Student: The target is a globin domain-containing protein from Curculionoidea.

Target sequence: MGVYVSQLWGTGRTDDADPVTGLTSRDKYLITKTWARLSNGDAAVQTGVAIFLALFKKHPKYHQLFPFRDTPLEELPKNNRFRAHCVSLMYSFTSIVQNIENTVLLQELLTKQGVAHVPRKVPVHAYEELRIVLMELFSTLMNDEEQKSWEKFLKLGFSIISDGATKASEKI

Starting minibinder: MSEEDKEKLEEAFKDLEEIFKEAEKNGDEGFFEEFLKFFKKYEKLIKTNPEVGLDLAFYAFFELK

Folding the sequences together gives this model.
């Protein structure tokens, strides 16, 4: 009980990669820890603001798809519709991260994300653009090991989302 | 999903609509606290039905704008 249980809790080891996802216990620990930091209390809405502003700054076309398209970037943090979108984004990420230990459920939730986006015609390349924006933002907030775990997780997640969207389209 | 959970889900969609309606009308004062209270109120429903959490987030993100 003592040494084995104590060593496994809260540390993660790279040699225990999940055979389906490729995420190690260390990866899952770092993702959960860093996300908890970014989503803690008042930080949650500010993290969502940072993500969307980074996305709109790099890809202005996505700003034009939202009801707040006429609001300048510097005014968006005070805009009610924008703030609502920021909180909703953070909830979605948090819900997915909270299930990182349950591989079957994680895959089901991510597939559901992909299927849900088919009627809204989100192009597949938008997921890759978002991943790049997220990693650029995280490079200012995380160390190298944390960034590597997040990149692995985001590549996995967006791959599952894309597969779900493709399969839903094929059944039509 | 139980009949009780179906009723709670209907309540959750209505509560979420009201939170966004109030924020649109009254500004962002208290919006963050109300949104956090919302997730706490429906925590058990979401834990028992994990896909419901994403349905609520999608509604907020795509429908309530």
């Amino acid at each position: 009980m003592g040494v084995y249980v104590s060593q496994l809790w809260g540390t993660g080891r790279t040699d225990d990669a999940d055979p389906v996802t490729g995420l190690t216990s260390r990866d899952k620990y770092l993702i959960t820890k860093t996300w908890a930091r970014l989503s803690n209390g008042d930080a949650a809405v500010q993290t969502g603001v940072a993500i969307f502003l980074a996305l709109f700054k790099k890809h202005p076309k996505y700003h034009q798809l939202f009801p707040f398209r006429d609001t300048p970037l510097e005014e968006l943090p005070k805009n009610n519709r924008f703030r609502a979108h920021c909180v909703s984004l953070m909830y979605s990420f948090t819900s997915i991260v909270q299930n990182i230990e349950n591989t079957v459920l994680l895959q089901e939730l991510l597939t559901k994300q992909g299927v849900a986006h088919v009627p809204r015609k989100v192009p597949v390349h938008a997921y890759e653009e978002l991943r790049i924006v997220l990693m650029e933002l995280f490079s200012t907030l995380m160390n190298d090991e944390e960034q590597k775990s997040w990149e692995k997780f985001l590549k996995l997640g967006f791959s599952i989302i894309s597969d779900g969207a493709t399969k839903a389209s094929e059944k039509i | 999903m139980s009949e009780e959970d179906k009723e709670k889900l209907e309540e959750a969609f209505k509560d979420l609509e009201e939170i966004f309606k109030e924020a649109e009308k009254n500004g962002d004062e208290g919006f963050f606290e109300e949104f956090l209270k919302f997730f706490k109120k429906y925590e058990k429903l979401i834990k028992t039905n994990p896909e419901v959490g994403l349905d609520l987030a999608f509604y907020a993100f795509f429908e309530l704008k």

Tutor: Every structure and effect here is computed, and none has been confirmed by experiment.

Student: Could you estimate whether Ala60Gln in the binder strengthens, weakens or preserves binding?

Tutor: Preserves it, by this estimate. Ala60 only grazes the target's Ser88, so it probably has little to lose. The glutamine's position is too uncertain to interpret, and the starting design stays.

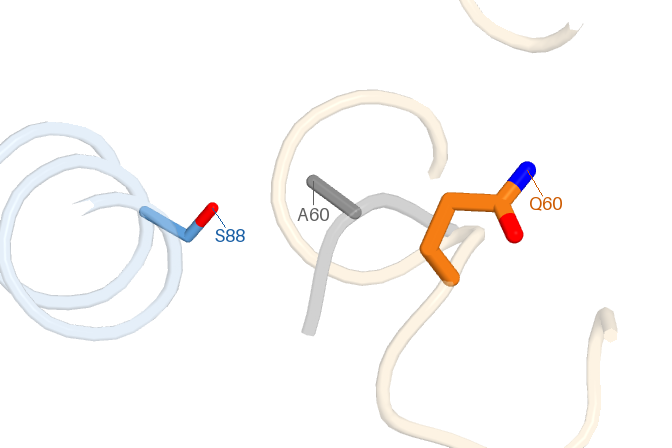
Ala60Gln beside the target's Ser88, with the old side chain in gray, the new one in orange and target residues in blue. Dashes in these pictures mark polar contacts in a single prediction; the text goes by what most predictions agree on, which may be fewer bonds.

Student: Classify the predicted effect of Lys65Tyr on binding as increased, decreased or unchanged.

Tutor: Unchanged. Lys65, at the binder's tail, rests against the target's Arg81. The tyrosine cannot be placed reliably, so its contacts offer no explanation.

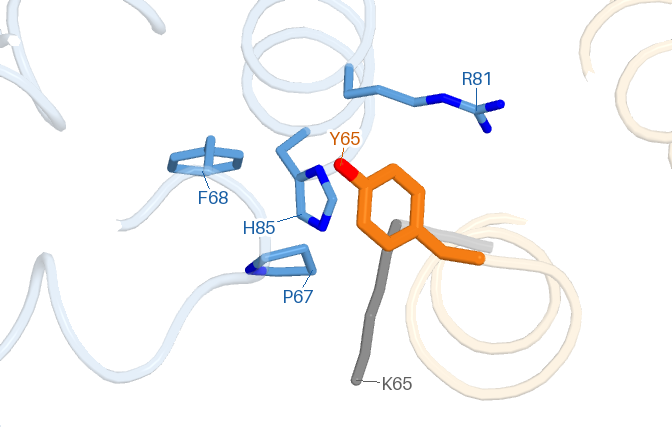
Lys65Tyr with the target's Pro67, Phe68, Arg81 and His85.

Student: Is the Gly30Asn variant a poorer binder than the best design so far?

Tutor: No, it is predicted to be equivalent. Neither residue at this spot in the binder's second helix keeps in touch with the target. Nearby, the target's Asn80 trades a backbone hydrogen bond from binder Ala23 for contact with binder Asp28.

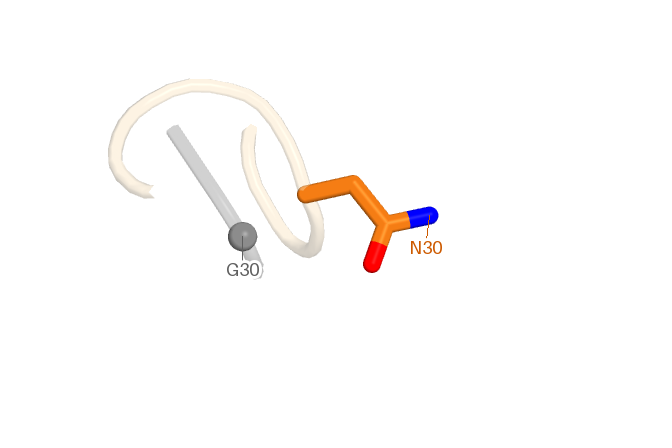
Gly30Asn, with no target residue close enough to be drawn.

Student: Does the Phe61Ser variant bind less well than the best design so far?

Tutor: No, about as well in the prediction. Phe61, in the third helix, nestles among the target's Phe52, Phe66, His85 and Ser88, with a backbone hydrogen bond to His85. Serine keeps only His85, touching it and hydrogen bonding to it. Giving up so much aromatic packing would usually hurt, and the contacts don't explain the tolerance.

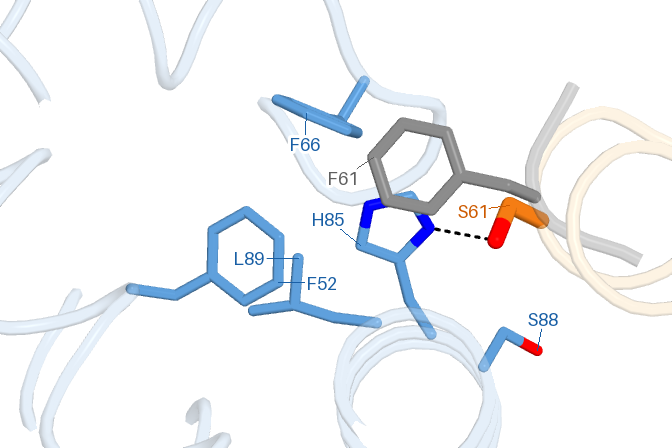
Phe61Ser with the target's Phe52, Phe66, His85, Ser88 and Leu89.

Student: What is your estimate for Phe35Gly: does it strengthen, weaken or preserve binding?

Tutor: Weakens, by this estimate. Phe35, in the second helix, leans on the target's Val87. The glycine's placement is uncertain, but losing a hydrophobic side chain and loosening the helix are both plausible costs.

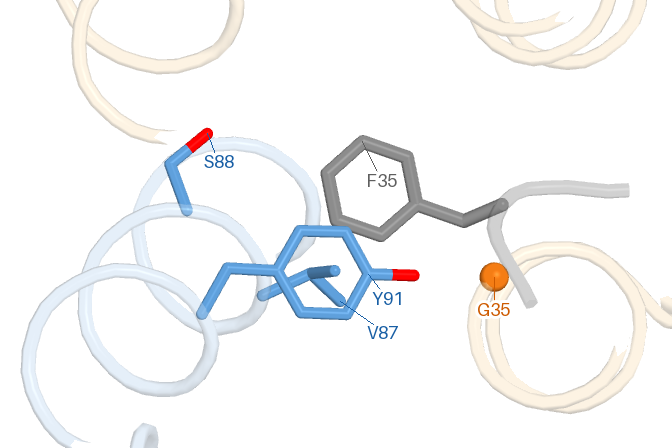
Phe35Gly with the target's Val87, Ser88 and Tyr91.

Student: With Asp28Glu, is predicted binding increased, decreased or unchanged?

Tutor: Unchanged. Asp28, in a binder loop, forms a salt bridge with the target's Arg83. The longer glutamate instead makes a backbone hydrogen bond to the target's Asn80, while binder Ala23 loses its own. That salt bridge appears dispensable.

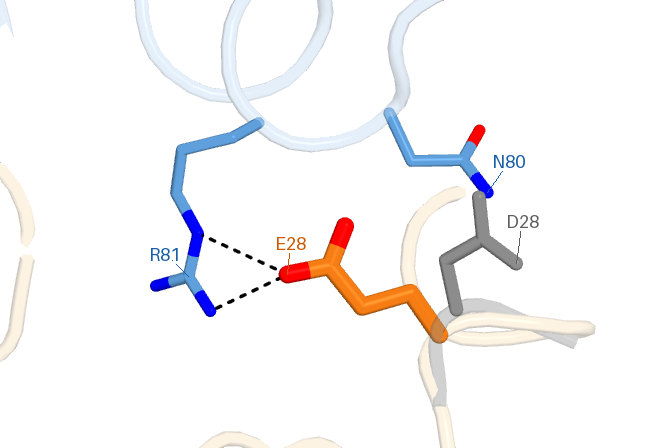
Asp28Glu with the target's Asn80 and Arg81, the old binder laid onto the new pose.

Student: Is Phe58Arg a poorer binder than the best design so far?

Tutor: No, the prediction makes it equivalent. Phe58, in the third helix, lies against the target's Gln113 and Ala116, whereas arginine just brushes Ala116. New contacts elsewhere, including binder Leu54 with the target's Ser95, may compensate.

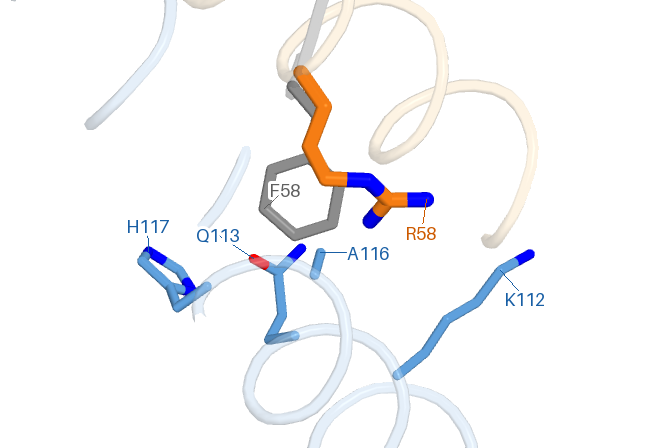
Phe58Arg with the target's Lys112, Gln113, Ala116 and His117.

Student: Does Phe32Ile bind less well than the best design so far?

Tutor: No, it is expected to bind just as well. Phe32, in the second helix, reaches the target's Val45, while isoleucine settles against Arg83 and Ala84. Binder Leu36 gains the target's Val87, and binder Asp28 loses its salt bridge. It looks like an even exchange that keeps the site hydrophobic.

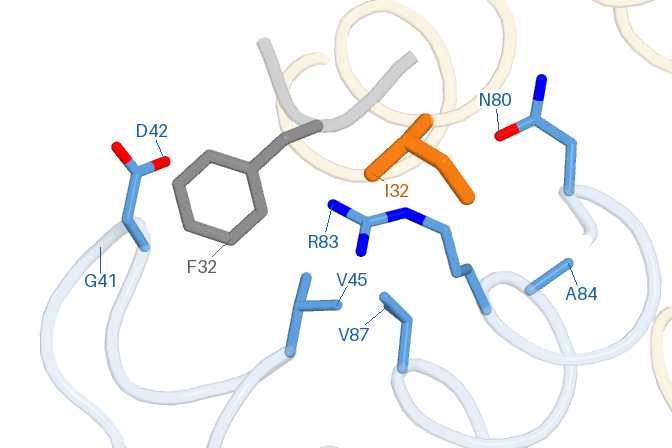
Phe32Ile with target residues including Val45, Arg83, Ala84 and Val87.

Student: Would you estimate that Glu51Tyr strengthens, weakens or preserves binding?

Tutor: Preserves it, by this estimate. Glu51, early in the third helix, touches the target's Lys112. Tyrosine keeps that contact, adds Leu105 and Leu109, and hydrogen bonds to Glu108. However, binder Phe20, Ala23 and Asp28 lose interactions, which may cancel the gain.

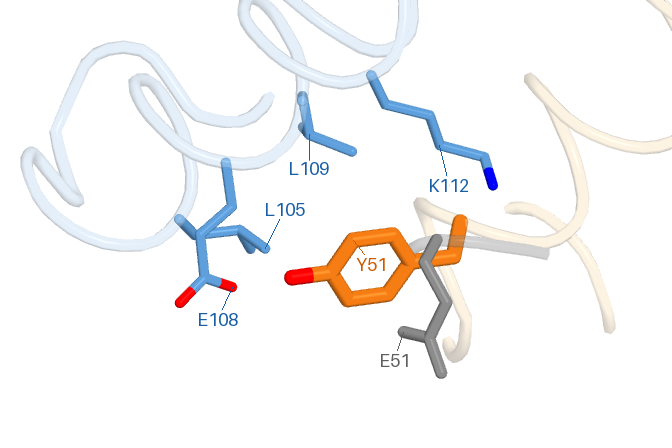
Glu51Tyr with the target's Leu105, Glu108, Leu109 and Lys112.

Student: Classify the predicted effect of Phe35Ile as increased, decreased or unchanged binding.

Tutor: Unchanged. The contact moves from the target's Val87 to Ala84, and neighboring binder residues shift toward the target's Asn80 and Arg81. Since isoleucine is tolerated and glycine is not, position 35 seems to need hydrophobic bulk, though not necessarily a ring.

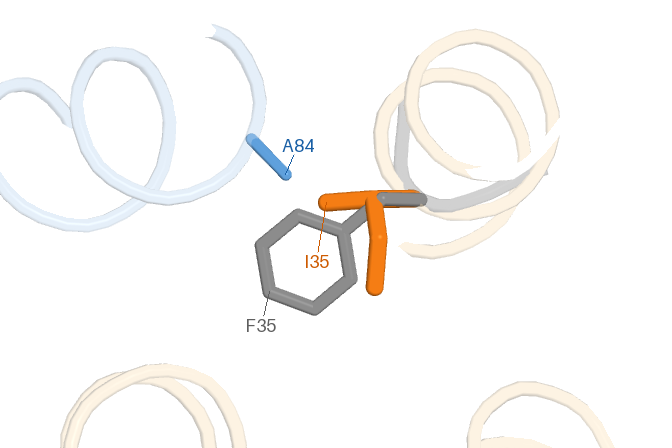
Phe35Ile with the target's Ala84, the old binder laid onto the new pose.

Student: Is the Glu51Gln variant a poorer binder than the best design so far?

Tutor: No, it is predicted to be a better one. Glutamate touches the target's Lys112, while glutamine lies against Leu109. Binder Pro50 gains the target's Asn99, and binder Leu54 gains Ser95 and Ile96. A neutral amide may sit more comfortably beside leucine, but tyrosine is also neutral and brings no gain, so size or fit probably matters too. Gln51 is carried forward.

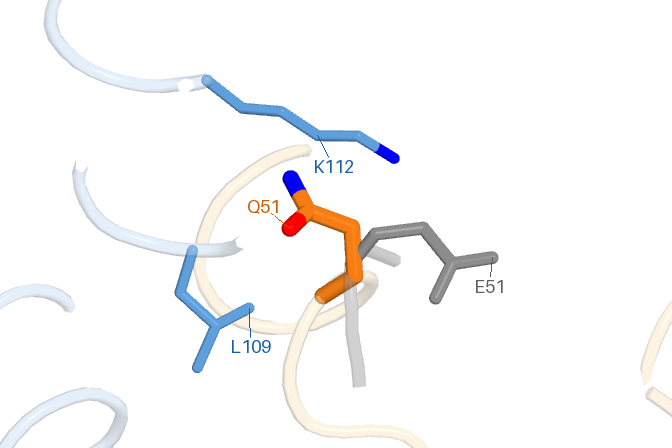
Glu51Gln with the target's Leu109 and Lys112.

Student: Does adding Phe31Ile make it bind less well?

Tutor: No, it binds better in the prediction. In the best design so far, Phe31 of the second helix meets the target's Asn80, Arg81 and Ala84. Isoleucine keeps Asn80 and Ala84, while binder Asp28 comes against Arg81 and binder Glu29 makes a backbone hydrogen bond to Asn80. The smaller side chain may let that loop settle closer. Ile31 is kept.

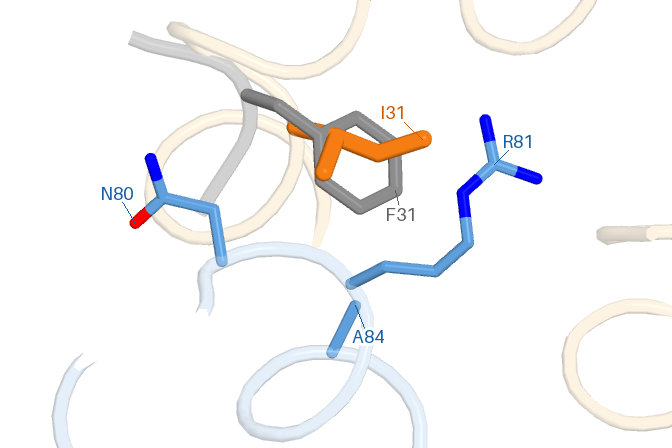
Phe31Ile with the target's Asn80, Arg81 and Ala84.

Student: Could you estimate whether Gly53Ala strengthens, weakens or preserves binding?

Tutor: Strengthens it greatly, by this estimate. Gly53, in the third helix, hardly reaches the target's Ser95. Alanine fits against the target's Tyr91 and makes a backbone hydrogen bond to Ser92, although binder Leu54 loses some contacts. The methyl group probably fills a small gap, and alanine also favors a helix more than glycine does. Ala53 joins Ile31 and Gln51.

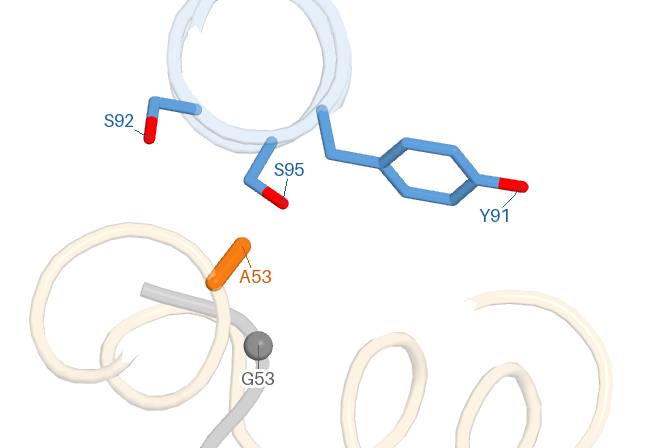
Gly53Ala with the target's Tyr91, Ser92 and Ser95.

Student: Is predicted binding increased, decreased or unchanged by Lys65Gln?

Tutor: Decreased. Lys65 now touches the target's Pro67 and makes a backbone hydrogen bond to Arg81. Glutamine keeps Pro67 but hydrogen bonds to His85 instead. The Arg81 bond may be the more useful one in this pose. Charge alone is a doubtful explanation, since tyrosine is tolerated in the starting design. Lys65 stays.

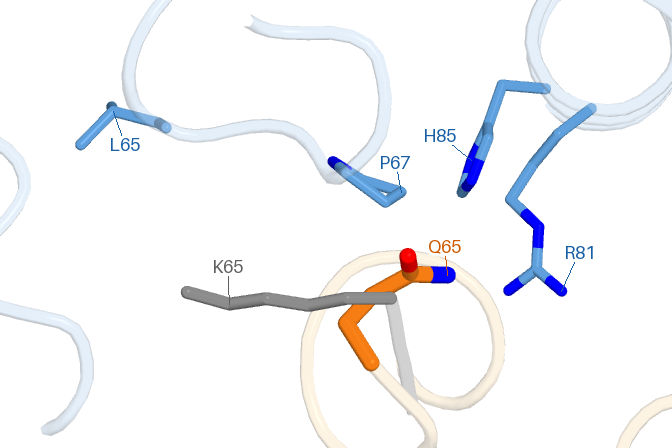
Lys65Gln with the target's Leu65, Pro67, Arg81 and His85.

Student: Is Phe32Glu a poorer binder than the best design so far?

Tutor: Yes, far poorer in the prediction. Phe32 by now covers the target's Val45, Arg83 and Val87. Glutamate forms a salt bridge with Arg83 but abandons both valines, and binder Phe20 and Ile31 lose the target's Arg81. Given the earlier tolerance of isoleucine, the likely lesson is that a charge pair cannot replace hydrophobic cover here. Phe32 stays.

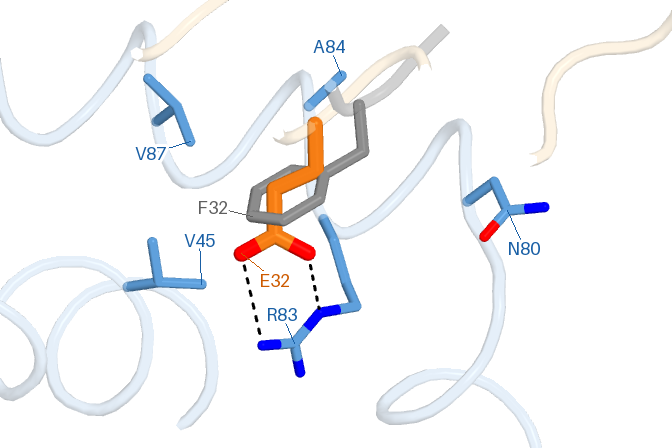
Phe32Glu with the target's Val45, Asn80, Arg83, Ala84 and Val87.

Student: Does the Phe39Tyr variant bind less well than the best design so far?

Tutor: No, it is predicted to bind better. Both rings, in the second helix, lie against the target's Val87, Ser88 and Tyr91, but tyrosine adds a hydrogen bond to Ser88. Its hydroxyl probably finds a polar partner without sacrificing packing. Elsewhere, binder Lys65 gains hydrogen bonds and binder Asp55 loses its salt bridge to the target's Lys112, so the cause may not be purely local. Tyr39 is carried forward.

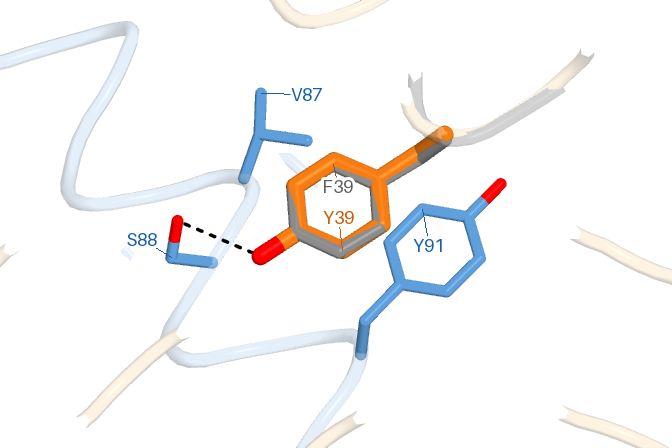
Phe39Tyr with the target's Val87, Ser88 and Tyr91.

Student: By your estimate, does Ile46Thr strengthen, weaken or preserve binding?

Tutor: Weakens, by this estimate. Ile46, late in the second helix, only skims the target's Tyr91 and Ser95. Threonine contacts Tyr91 and hydrogen bonds to it, but binder Ile31 loses the target's Arg81 and Ala84, and binder Phe20 loses His85. Isoleucine may help support the binder's own fold, though the contacts cannot establish that. Ile46 stays.

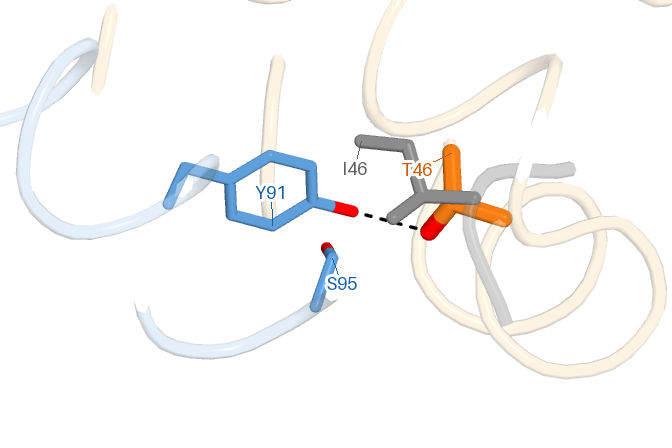
Ile46Thr with the target's Tyr91 and Ser95.

Student: Which design is best overall?

Tutor: The one carrying Phe31Ile+Phe39Tyr+Glu51Gln+Gly53Ala. It is predicted to bind far better than the start, with a confidently modelled interface.

Its sequence is: MSEEDKEKLEEAFKDLEEIFKEAEKNGDEGIFEEFLKFYKKYEKLIKTNPQVALDLAFYAFFELK

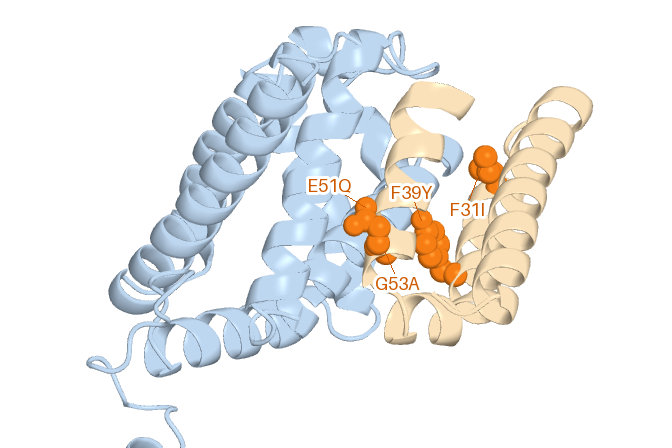
The final complex, with the target in pale blue, the binder in pale orange and the side chains that differ from the start as orange spheres.

Student: What does this target want from a binder?

Tutor: The predictions favor close, mostly hydrophobic packing along the target helix running from Asn80 to Asn99. On the binder, that means alanine rather than glycine at 53, against the target's Tyr91 and Ser92, and tyrosine at 39, whose hydrogen bond to Ser88 comes with intact ring packing. They also favor a compact hydrophobe at 31 beside the target's Ala84, hydrophobic side chains at 32 and 35, and glutamine at 51 beside the target's Leu109.

Binder Phe58 and Phe61 extend the interface toward the target's Ala116 and Phe52, though both tolerate replacement in the starting design. Lysine is preferred to glutamine at 65, and isoleucine to threonine at 46. The predictions argue against glycine at 35 and glutamate at 32, and more broadly against buying a salt bridge or hydrogen bond at the cost of hydrophobic packing.